Scientist: The target is a heme NO-binding domain-containing protein from Alphaproteobacteria: MKGMIFTELVDFMEATGGAVFADAVIARAALPNDGAFTAVGNYPSGYAVAMVTAAAEITGADANVLCEDYGHYLFTRLLDRFPQIVSRYTSANGLLSHVASHIHEEVRVLYPDARPPVITATEDGETLRVRYESHRPFAHIAFGLIRGCMGHYGDGRELAWERSGSPYAATFRIAPAAPAIADAA

The starting design is a 69-residue minibinder: QRLSARFEEVITYARIFIALGMPEAAAFALREVLGGILSDAEIRRIFRELIEEDREEEEEEEEEEEEEQ

In silico complex, binder last:
């Protein structure tokens, strides 16, 4: 796994709880490299799991929520570096649908397995469903990236996991909040 | 020089997306940043190389874990 994901993760920990917290996470994770990441290096993906687990233990937070917050943070970093990624679109639907439809043929060719990684987006009225399916357990990071995208476009709809989601396979529902029982006139 | 640095940065984010199981997001980022600078064929070739790199890294990680056990 490329080192920049880990340098961004360390930066996220520092932004969340300061340098003392980031140092505590690294110390608790007990990584073989002692947290010495370079953006161009390559490191086992298990190091990310160890760091998130350590952060969850220190804070008492849910590890899945930390992954979602990291995904949101990662979106903001990407946007800071490459604002053109969002400037051609006027809505979260526009961006997410374009990402989902962008390169299915190339993905199929490059993954000869029967189960390539797949992101899809399906519109139904005011609802958008985005599916994450992968051999990698990062659905909560994907959720966070979607949340960041919605925040950028000022999208006030609810983002929620649909039933039966797992870290490997999940559908995210973006829909207007259900009407309150007390009706507006 | 600046183009070379920007090229390397978007490649790195593309690697992140691939590692997170989001190859469509990687391809999207490559096209949005490198479109109009590189041809579609060049961008597809870069994307193929990044996917192959990720699969090789995954195989190396599995071999290292087996040897440690």
């Amino acid at each position: 796994m490329k080192g920049m994901i880990f340098t961004e993760l360390v930066d996220f920990m520092e932004a969340t709880g300061g340098a003392v917290f980031a140092d505590a996470v690294i110390a608790r994770a007990a990584l073989p490299n002692d947290g010495a990441f370079t953006a161009v290096g390559n490191y086992p993906s298990g190091y990310a799991v160890a760091m998130v687990t350590a952060a969850a233990e220190i804070t008492g937070a849910d590890a899945n929520v930390l992954c979602e917050d990291y995904g949101h943070y990662l979106f903001t970093r990407l946007l800071d570096r490459f604002p053109q990624i969002v400037s051609r679109y006027t809505s979260a639907n526009g961006l997410l649908s374009h990402v989902a439809s962008h390169i299915h043929e190339e993905v199929r060719v490059l993954y000869p397995d029967a189960r390539p990684p797949v992101i899809t987006a399906t519109e139904d009225g005011e609802t958008l469903r985005v599916r994450y399916e992968s051999h990698r357990p990062f659905a909560h990071i994907a959720f966070g990236l979607i949340r960041g995208c919605m925040g950028h476009y000022g999208d006030g709809r609810e983002l929620a996991w649909e039933r039966s989601g797992s870290p490997y396979a999940a559908t995210f529902r973006i829909a207007p909040a259900a009407p309150a029982i007390a009706d507006a006139a | 020089q600046r183009l070379s640095a920007r090229f390397e940065e978007v490649i790195t984010y593309a690697r992140i997306f691939i590692a997170l199981g989001m190859p469509e997001a990687a391809a999207f980022a490559l096209r949005e940043v490198l479109g109009g600078i590189l041809s579609d064929a060049e961008i597809r070739r870069i994307f193929r190389e990044l996917i192959e790199e990720d699969r090789e890294e995954e195989e190396e990680e599995e071999e290292e874990e087996e040897e440690e056990q």

How does it sit?

Colleague: Every structure and outcome here is computed, not measured. Binder helix 1 lies against target M4, L78 and F82, and the following loop reaches target Y132 and L145. Helix 2 meets the target's hydrophobic I85, V99 and V107, while helix 3 runs past target L110 and R136.

Scientist: What happens with F28→Q and R31→E in helix 2?

Colleague: That is a predicted loss, so the start remains the working design. F28 nestles among target I85, Y89, L95, H98 and V99. Glutamine hydrogen-bonds to Y89 but leaves the last three. E31 forfeits the salt bridge to target E106, and the pose shifts. Either edit could be responsible.

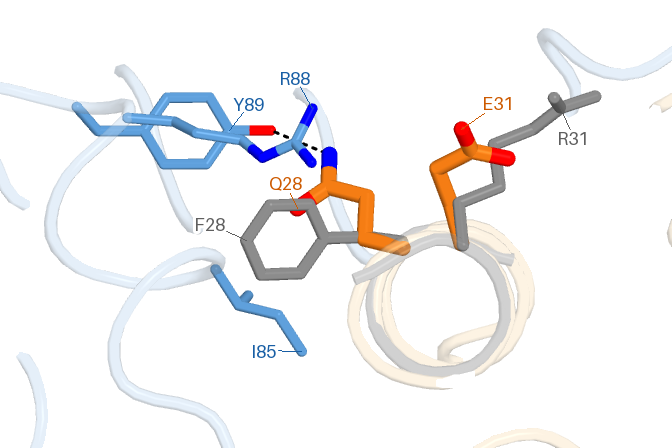
F28→Q and R31→E near target I85, R88 and Y89, with the old binder overlaid on the new pose, old side chains gray, new ones orange and target residues blue. Dashes in these pictures mark polar contacts in a single prediction; the description keeps to bonds found in a majority of the models.

Scientist: And R48→V with E61→M in helix 3?

Colleague: They are predicted to be harmless but bring no gain, so neither is kept. Valine still touches target L110. Methionine trades hydrogen bonds with target M1 and S45 for contact with P44, suggesting those bonds are replaceable.

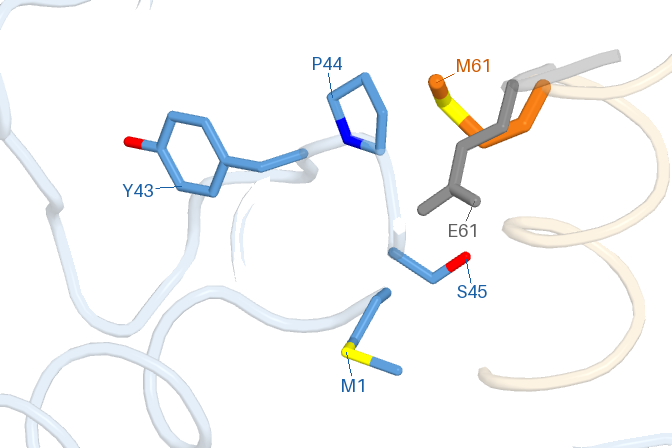
E61→M beside target M1, P44 and S45.

Scientist: What about I16→R in helix 1 and E24→D in helix 2?

Colleague: The variant ranks level and is set aside. R16 leaves target M4 but forms a salt bridge with target E8. The shorter D24 loses nonpolar contacts yet retains the hydrogen bond to target I119's backbone.

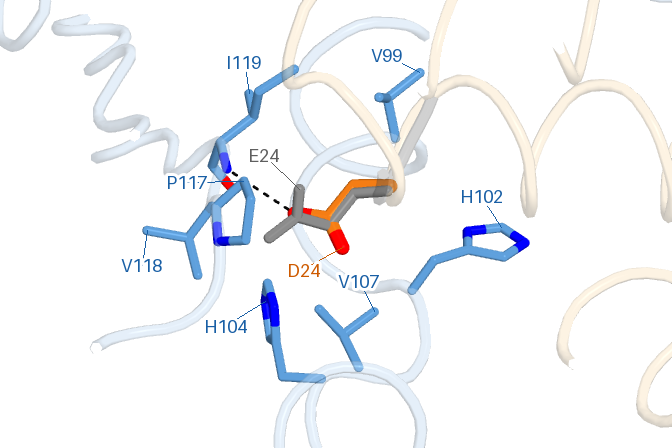
E24→D near target V107, V118 and I119.

Scientist: How about I16→M with G21→Q in the loop?

Colleague: This pair is predicted to boost binding and becomes the working design. Flexible methionine keeps target M4 and I5 and also reaches L74. Where glycine only grazes the surface, glutamine lies along target P117, S134, H135 and R136, hydrogen-bonding to H135. Both plausibly fill unused space, though their contributions can't be separated.

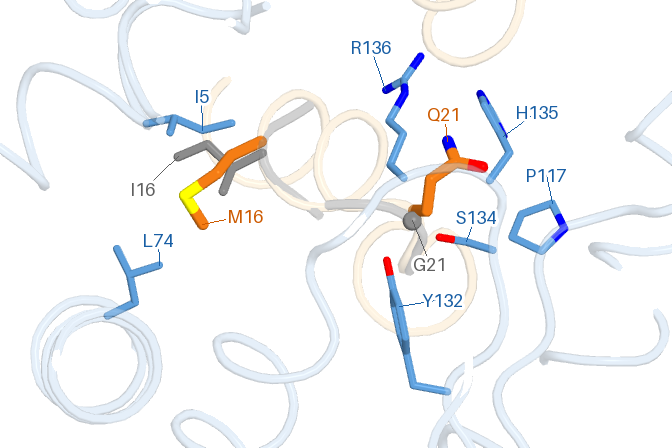
G21→Q and I16→M among target I5, L74, P117, H135 and R136.

Scientist: What do R15→P in helix 1 and E24→R do?

Colleague: They bring a large predicted loss and are dropped. In the working design, E24 hydrogen-bonds to target H104 and the I119 backbone. Arginine abandons both for target S101 and H102. P15 still touches target K2, but proline lacks the backbone NH a helix needs, so it may distort helix 1.

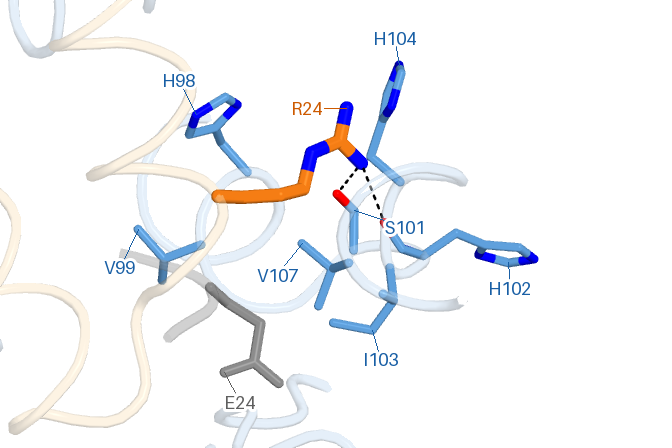
E24→R near target S101, H102 and H104.

Scientist: And E24→Y with R31→K?

Colleague: This variant ranks lower, leaving the working design unchanged. Tyrosine retains contact with target I103, V107 and I119 but loses both hydrogen bonds. K31 has no lasting partner where arginine pairs with target E106. Losing these polar links may explain the drop.

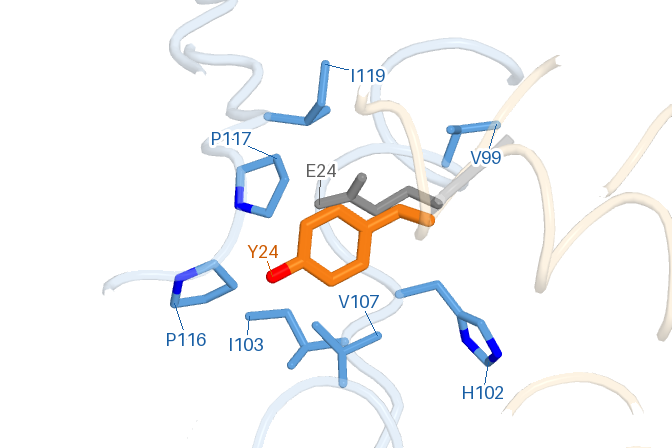
E24→Y beside target I103, V107 and I119.

Scientist: What of A25→S in helix 2 and E57→R in helix 3?

Colleague: Together they are predicted to be harmful and aren't kept. Serine, like alanine, only brushes target V99. R57 adds a hydrogen bond to target N42 but brings positive charge near target K2, which loses its salt bridge with binder E53. Repulsion is a plausible cause.

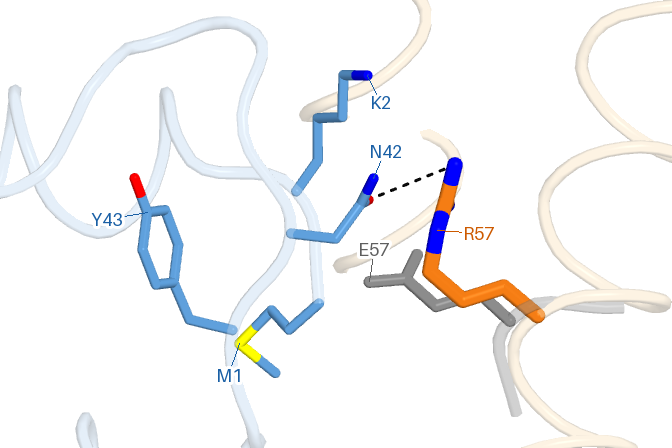
E57→R near target K2 and N42.

Scientist: Suppose it is E57→Q, with A19→S in helix 1?

Colleague: No change is predicted, and the working design stands. Q57 also hydrogen-bonds to target N42, without the positive charge, which fits the repulsion idea. S19 preserves the backbone bond to target R136 and adds one to K2's backbone, for no evident benefit.

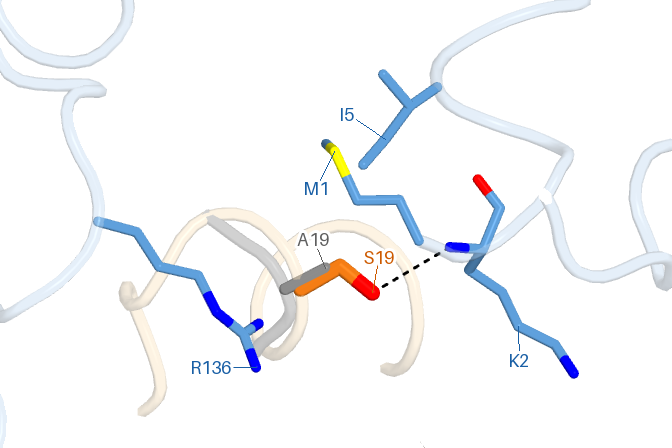
A19→S near target K2 and R136.

Scientist: How do R6→N in helix 1 and D54→E in helix 3 fare?

Colleague: They rank about the same and are left behind. N6 loses the hydrogen bond to target R81's backbone and scarcely reaches F82. E54 loses the salt bridge to target R136, though binder E61 gains one, perhaps compensating.

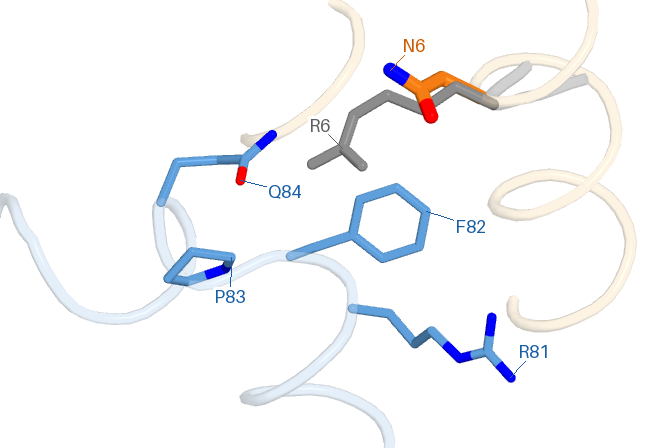
R6→N beside target R81 and F82.

Scientist: And E9→V with V10→F in helix 1?

Colleague: The pair is predicted to diminish binding, so it is discarded. Both positions still touch target F82, but valine cannot replace E9's salt bridge to target R81, and the larger F10 finds no new partner. Binder Q21 and P23 also lose target P117.

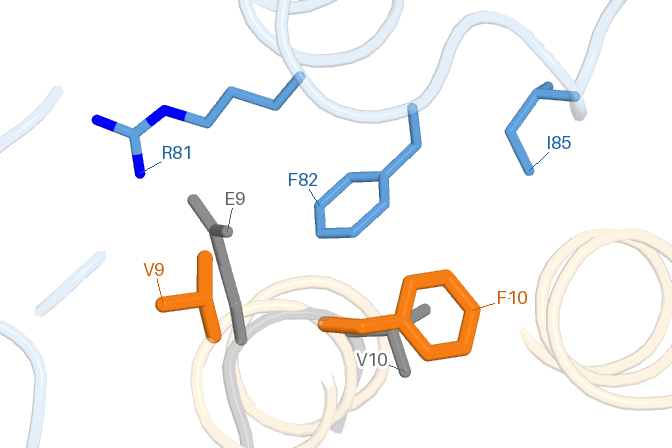
E9→V and V10→F near target R81 and F82.

Scientist: What about Y13→F in helix 1 with A25→M?

Colleague: The predicted effect is neutral, and neither is adopted. F13 keeps tyrosine's contacts with target M4, L78, R81 and F82, so the hydroxyl seems dispensable. M25 rests more fully against target V99 without apparent reward.

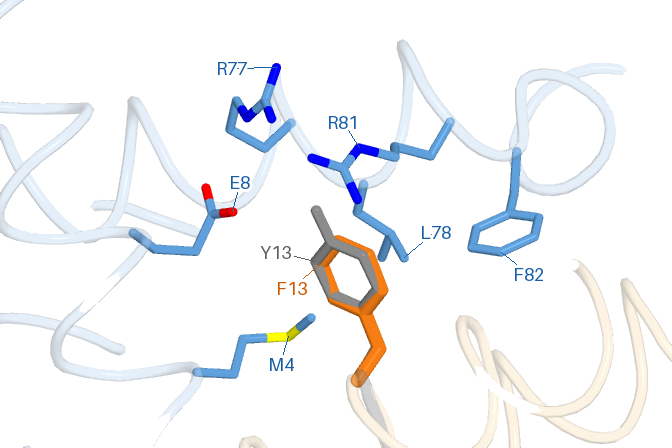
Y13→F among target M4, L78, R81 and F82.

Scientist: And Q21→Y with F47→V in helix 3?

Colleague: They are predicted to be harmless, with no gain to carry forward. Y21 loses target P117 and the H135 hydrogen bond but still covers S134 through R136, so coverage may matter more than that bond. V47 keeps target L110 and releases V107.

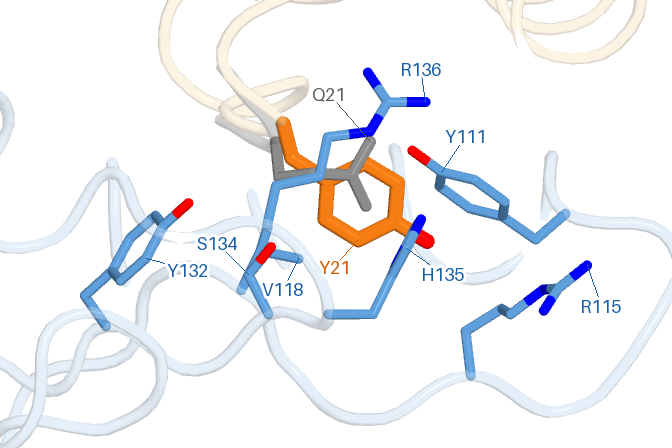
Q21→Y beside target S134, H135 and R136.

Scientist: What happens with Y13→W and L20→F in helix 1?

Colleague: This variant is predicted to bind better and becomes the working design. Tryptophan keeps target M4 and L78, exchanging R81 and F82 for L74 and R77. F20 retains leucine's contacts with target I5, F138 and I141 and its backbone bond to Y132, while adding L74. The larger rings probably fill this hydrophobic region better, though neither is tested alone.

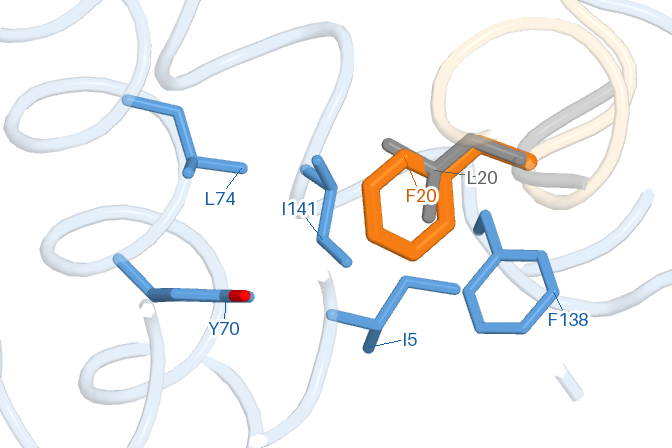
L20→F among target I5, L74, F138 and I141.

Scientist: How about R15→M with I51→V in helix 3?

Colleague: The ranking holds steady, so the working design stays. Methionine still touches target K2, and removing the neighboring positive charge brings no evident gain. Valine maintains isoleucine's contact with target Y111.

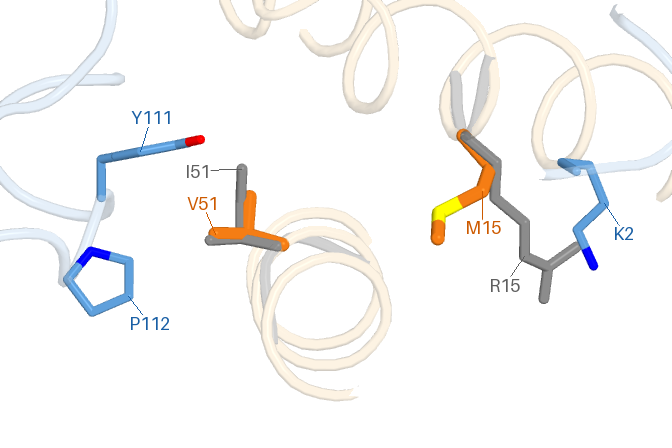
I51→V and R15→M near target K2, Y111 and P112.

Scientist: And R31→K with I51→V?

Colleague: That is predicted to bind about as well, and isn't kept. V51 again touches target Y111. Here K31 preserves the salt bridge to target E106 and adds contact with I103, so lysine can serve, although it loses that bridge in the variant with Y24.

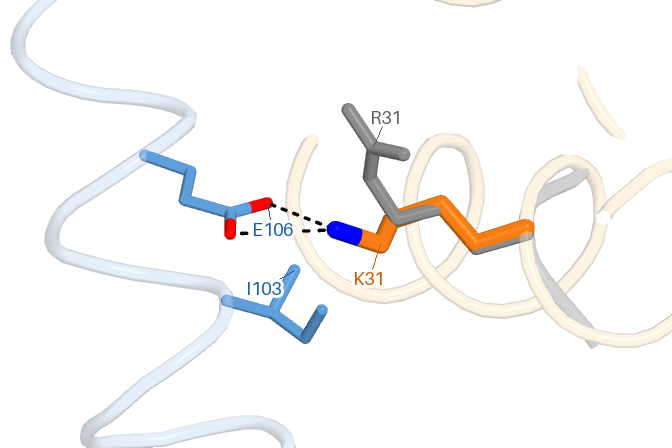
R31→K beside target I103 and E106.

Scientist: Which design is best overall?

Colleague: The one carrying Y13→W, I16→M, L20→F and G21→Q. It ranks higher than the start, with a confidently predicted interface: QRLSARFEEVITWARMFIAFQMPEAAAFALREVLGGILSDAEIRRIFRELIEEDREEEEEEEEEEEEEQ

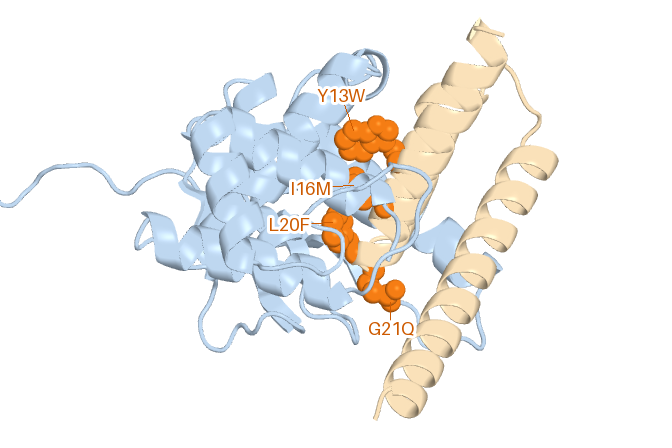
The final complex, with the target pale blue, the binder pale orange and side chains differing from the start as orange spheres.

Scientist: So what does this target want?

Colleague: The predictions favor bulky hydrophobic side chains at binder positions 13, 16 and 20, converging on target L74, and a residue at 21 large enough to cover target S134 through R136. They favor keeping F28 in its hydrophobic patch, an acid at 24 bonding to target I119's backbone, an acid at 9 facing target R81, and a positive charge at 31 facing target E106. Binder positions 6, 47, 48, 51, 54 and 61 tolerate the replacements tried. Since the edits come in pairs, individual blame is uncertain, but the predictions argue against proline within helix 1, arginine or tyrosine at 24, glutamine at 28 and arginine at 57 beside target K2.